The target is an HxlR family transcriptional regulator from a Lokiarchaeota archaeon.

Target sequence: MVQTPSQAKKRDQPQDTSQETPLHWHCVKHSNAATCDSDCSFHELLGLFSKTHALPIVRQLLLTEKLRFNELLEKVGGSPKTLTSRLRDLEQFGLITRAVFNEVPIRVEYSLTTPGKELEDLFERMAIWIRKWRTKSSQ

Starting minibinder: SKLSKAQLERIGDQADAVYESTGDPELAAEAAELAHVAYVKYPELPEEDEEEDPPEYYGLSPEETVRRHRAILRRYLASQ

Every structure and binding outcome here is a computed prediction, and none has been measured.

S79A versus the running best, at this point the starting design: predicted binding is equivalent. Binder position 79, in the third helix, has no lasting contact with the target as either serine or alanine. The hydroxyl appears dispensable, and the starting design stays.

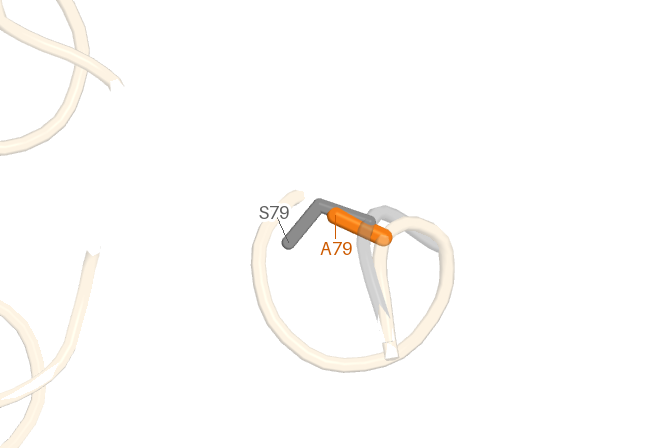
S79A, with the old binder laid onto the new pose, the old side chain gray and the new one orange; target residues, blue in these close-ups, are too distant to be drawn. Each close-up shows one of several predicted models, with close polar atoms joined by dashes; the text goes by what most predictions agree on, which may be fewer bonds.

Given E33A, predicted binding drops sharply. Glu33, in the binder's second helix, forms a salt bridge with target Arg68 and both hydrogen-bonds to and rests against target Asn70. Alanine has neither the charge nor the reach for these polar interactions, and the variant cannot be placed reliably on the target. The glutamate may be an anchor for the whole helix.

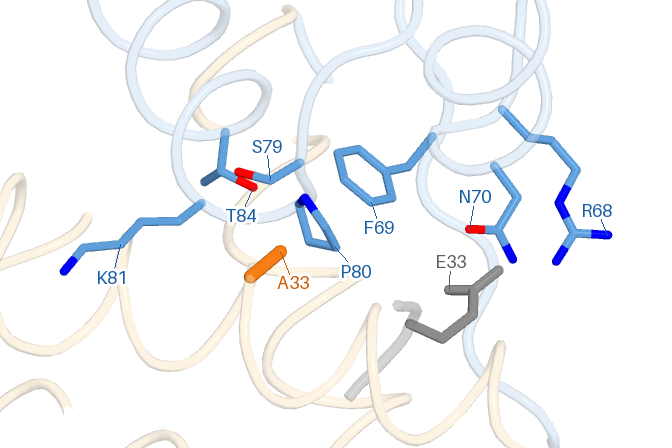
E33A laid onto the earlier design's pose, with target residues including Arg68, Phe69 and Asn70.

The E33H variant is expected to bind much worse. Histidine can form hydrogen bonds, but it is mostly uncharged and a poor substitute for a carboxylate facing target Arg68. No dependable pose emerges, which suggests that polarity alone is insufficient here.

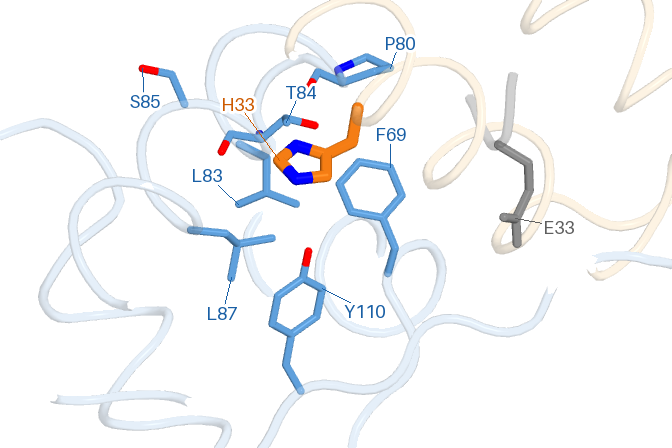
E33H laid onto the earlier design's pose, with target residues including Phe69, Pro80, Thr84 and Tyr110.

For E33M, the prediction is much weaker binding. Methionine offers roughly the length and flexibility of glutamate without the charged end, and the placement is again uncertain. Taken together, the alanine, histidine and methionine variants point to the carboxylate as what target Arg68 and Asn70 need.

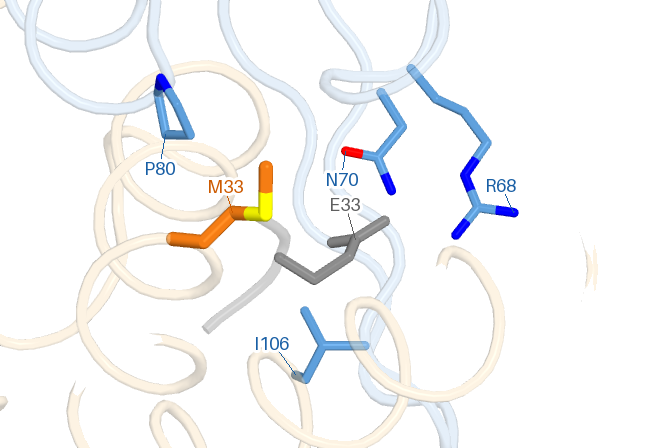
E33M laid onto the earlier design's pose, with target Arg68, Asn70, Pro80 and Ile106.

H36W versus the running best: far weaker in the prediction. His36, about a turn further along the binder's second helix, nestles among target Phe69, Thr84, Val108 and Tyr110 and hydrogen-bonds to Thr84 and Tyr110. Tryptophan is larger and has only one ring nitrogen, so it probably cannot fit this site while satisfying both hydroxyls. The variant has no well-defined pose.

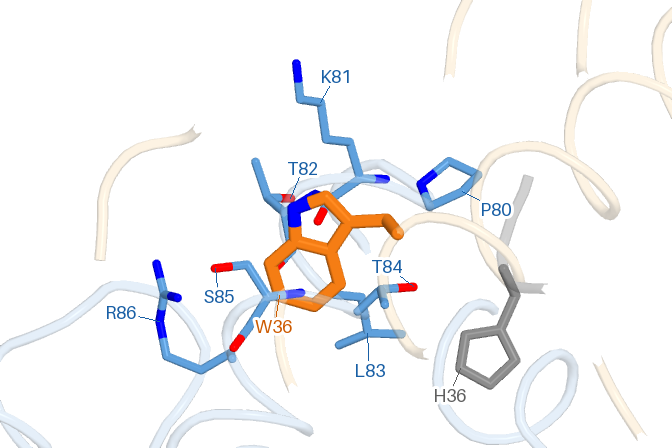
H36W laid onto the earlier design's pose, with the target stretch from Pro80 to Arg86.

With E56H, computed binding stays level. Glu56, in a binder loop, only grazes target Asn102, and histidine makes no persistent contact. So marginal a position seems to have little to lose, and the starting design remains the running best.

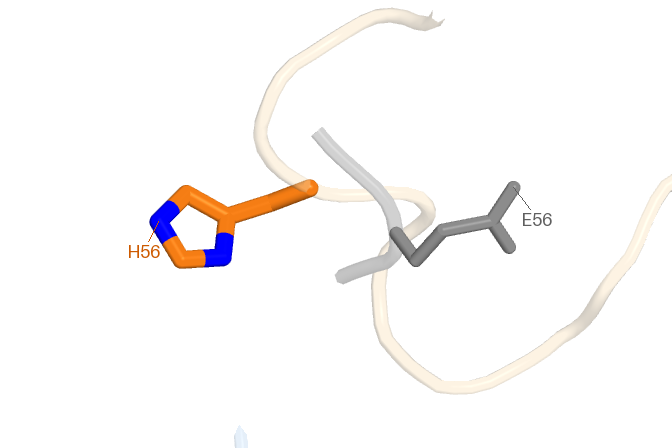
E56H with the old binder laid onto the new pose and no target residue near enough to draw.

The D13H variant is expected to bind much better. Asp13, in the binder's first helix, forms a salt bridge with target Lys81, whereas histidine merely brushes that lysine. The pose shifts: binder Ala35 leaves target Pro80, binder Glu30 settles against target Pro105, and binder Glu33 gains packing against target Ile106 and Arg107. One reading is that giving up the salt bridge lets the binder seat more favorably against that loop and the adjoining strand. D13H is carried forward.

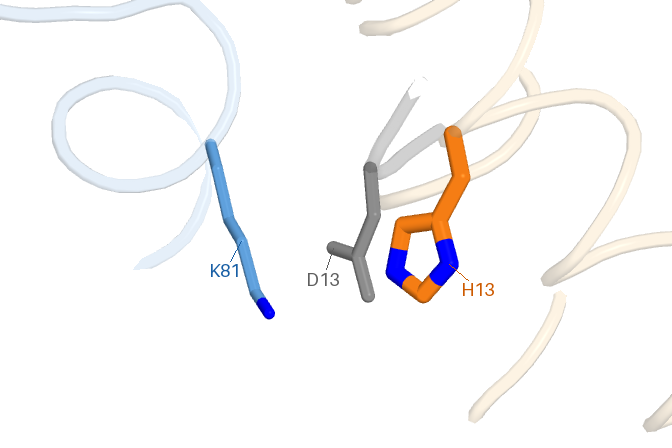
D13H with target Lys81.

For Y39F, the prediction is a large loss of binding. Tyr39, in the binder's second helix, lies against target Pro80, Lys81 and Thr84, and phenylalanine keeps these partners. Elsewhere, binder Ala35 regains target Pro80 and binder Tyr58 meets target Val100, while binder Asp16, Glu30 and Glu33 lose their packing on target Pro80, Pro105 and Ile106, respectively. The hydroxyl may help set the binder's position, although the local contacts do not show how.

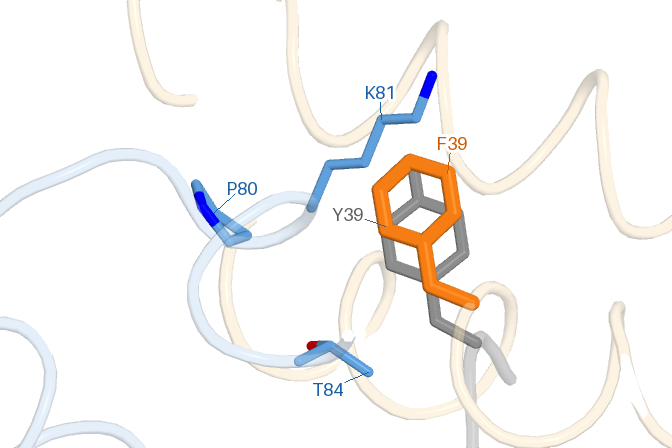
Y39F with target Pro80, Lys81 and Thr84.

E48D versus the running best: predicted to be far weaker. Glu48 sits in a binder loop with no stable target contact, yet shortening it by one methylene leaves the complex without a reliable pose. The contacts do not explain this, and an effect on the loop's own shape is only a possibility.

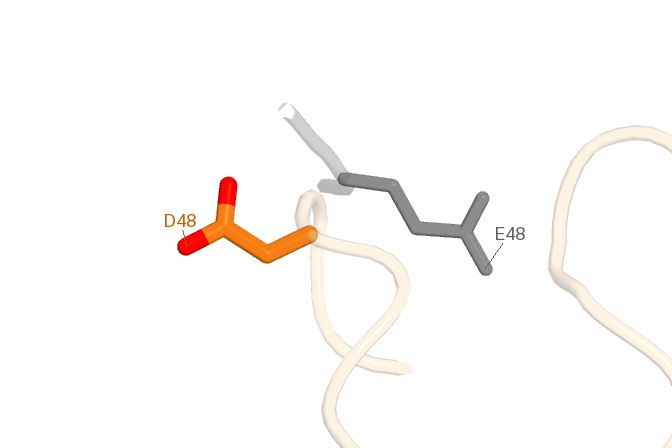
E48D, with no target residue near enough to draw.

Given Y39R, modelled binding falls steeply. Arginine replaces the ring that covers target Pro80, Lys81 and Thr84 with a flexible, positively charged chain, and no convincing pose results. Repulsion from Lys81 could contribute, but uncharged phenylalanine also fares badly, so the preference seems to be for tyrosine as a whole, ring and hydroxyl together.

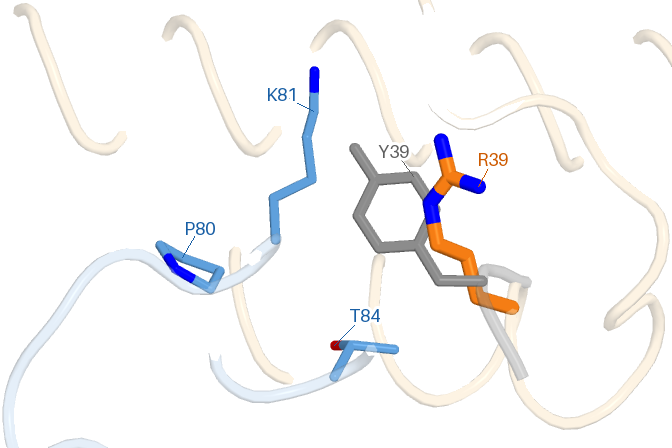
Y39R with target Pro80, Lys81 and Thr84.

The Y42A variant is expected to bind better. Neither tyrosine nor alanine at this position in the binder's second helix stays in contact with the target, so the contacts leave the gain unexplained. Alanine favors helices, and the benefit could come indirectly through the binder's own structure. Y42A joins D13H in the running best.

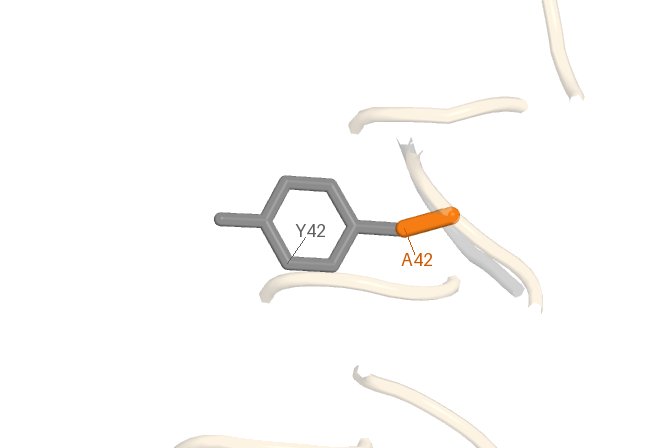
Y42A, with no target residue near enough to draw.

For E33K, the prediction is much poorer binding. In the running best, binder Glu33 pairs with target Arg68, hydrogen-bonds to target Asn70 and the backbone of target Val108, and lies against target Ile106 and Arg107. Lysine only packs against Asn70. Binder Val37 picks up target Ile106, but binder Glu30 leaves target Pro105, and binder Arg74 loses hydrogen bonds to target Asn102. As with the earlier replacements here, the missing carboxylate is the likely cause, perhaps aggravated by a positive charge near Arg68.

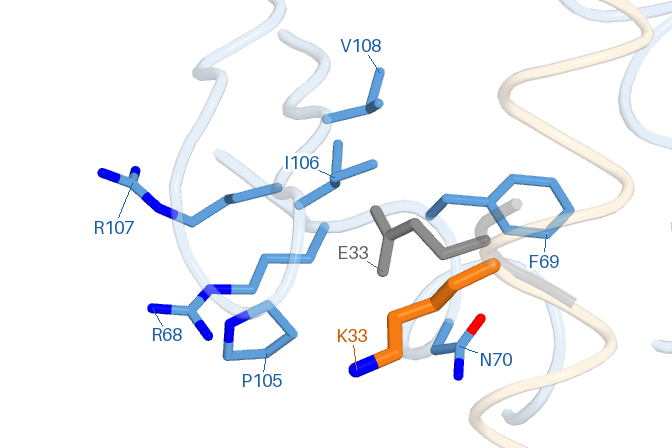
E33K with target Arg68, Phe69, Asn70 and the stretch from Pro105 to Val108.

L73D versus the running best: about equal in the prediction. Leu73 of the binder's third helix just reaches target Ile106, whereas aspartate packs against target Pro105 and Ile106 and hydrogen-bonds to the Ile106 backbone. Binder Asp16 gains a hydrogen bond to the backbone of target Lys81, and binder Val37 meets Ile106. However, binder Glu30 leaves Pro105, and binder Glu33 loses Ile106 and exchanges its hydrogen bond to target Asn70 for simple packing. Gains and losses appear to cancel, and leucine stays.

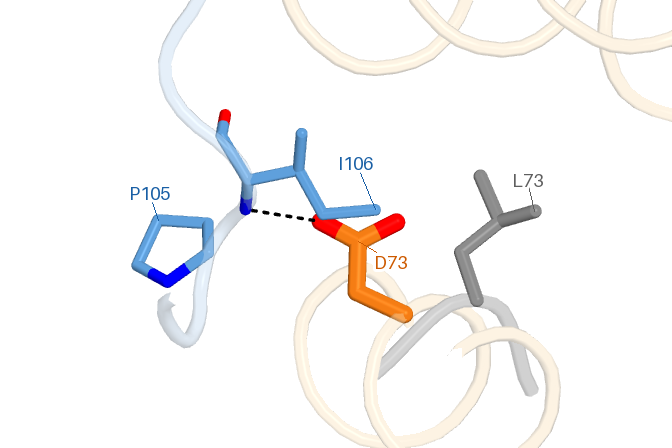
L73D with the old binder laid onto the new pose, shown with target Pro105 and Ile106.

With A29V, computed binding drops heavily. Position 29, in the binder's second helix, hydrogen-bonds through its backbone to target Asn70 with either residue. Binder Glu33, however, loses its packing on target Ile106 and Arg107, and binder Pro43 leaves target Arg88. New contacts, from binder Val37 to Ile106 and from the backbone of binder Tyr39 to Arg88, evidently do not compensate. Valine is branched and less suited to a helix than alanine, and it may nudge this helix out of place.

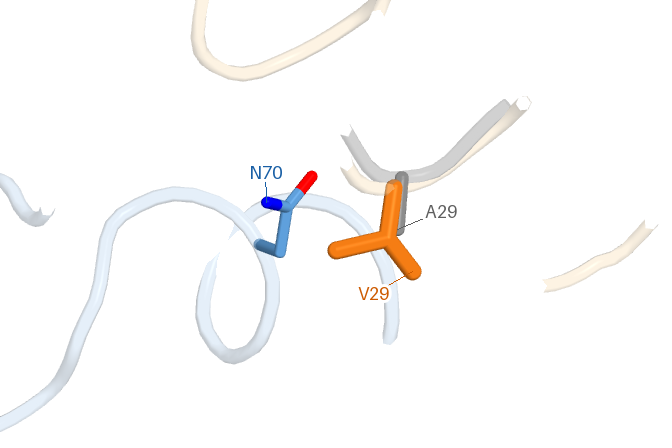
A29V with target Asn70.

The L34F variant is expected to bind much worse. Leu34, in the binder's second helix, lightly touches target Ile106, and phenylalanine makes no lasting contact. Binder Glu30 also loses target Pro105, and binder Glu33 loses target Ile106 and Arg107. The bulkier ring plausibly disturbs how its neighbors sit against this loop while adding nothing of its own.

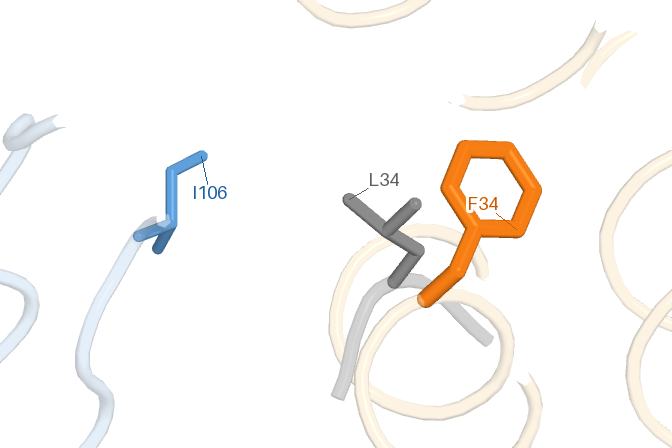
L34F with target Ile106.

For R70K, the prediction is weaker binding. Arg70, in the binder's third helix, skims target Val104, and lysine keeps the charge but not the contact. Binder Glu30 leaves target Pro105, and binder Glu33 loses target Ile106 and its hydrogen bond to target Asn70. Meanwhile binder Val37 meets Ile106, binder Asp16 hydrogen-bonds to the backbone of target Lys81, and the backbone of binder Tyr39 bonds to target Arg88. L73D brings a similar rearrangement at no predicted cost, so the difference may lie in the new loop contacts of Asp73, which this variant lacks.

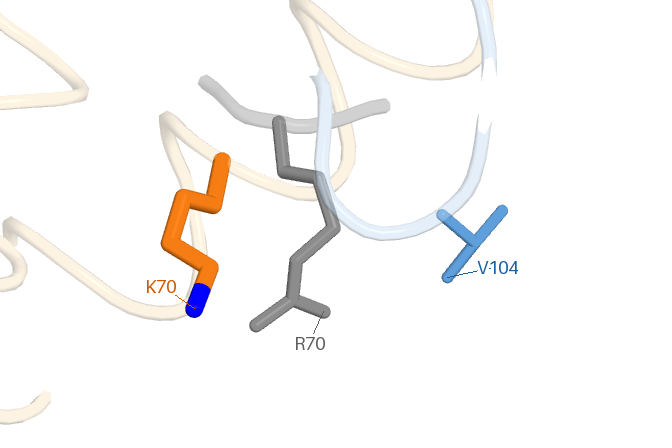
R70K with target Val104.

The best design overall carries D13H and Y42A. It has a confidently modelled interface and is predicted to bind far better than the starting design.

Final sequence: SKLSKAQLERIGHQADAVYESTGDPELAAEAAELAHVAYVKAPELPEEDEEEDPPEYYGLSPEETVRRHRAILRRYLASQ

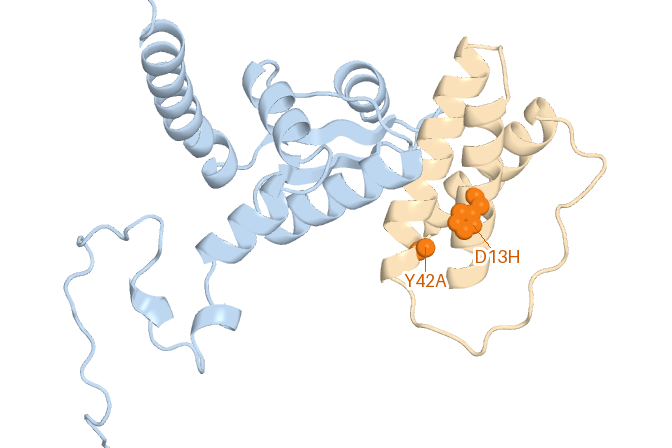
The whole final complex, with the target pale blue, the binder pale orange and the side chains that differ from the start as orange spheres.

The predictions favor a binder whose second helix carries the core of the interface. Position 33 needs glutamate, whose carboxylate engages target Arg68, Asn70 and the Val108 backbone. Position 36 suits histidine, compact enough to sit by target Phe69 and Val108 while bonding to target Thr84 and Tyr110. Position 39 prefers tyrosine over target Pro80, Lys81 and Thr84.

Around this core, binder Asp16 and Tyr19 cover target Pro80, with Tyr19 also on target Leu73. Binder Glu30, Val40 and Pro43 rest on target Pro105, Arg98 and Arg88, respectively. From the third helix, binder Arg74 hydrogen-bonds to target Asn102 and Glu103, and binder Leu77 packs against target Val100, Asn102 and Ile106. These supporting residues appear in the model but are untested by replacement.

The predictions also favor histidine at binder position 13 over an aspartate paired with target Lys81, and alanine over tyrosine at 42. They argue against removing the charge at 33, adding bulk at 29, 34 or 36, and even the conservative-looking Y39F, E48D and R70K.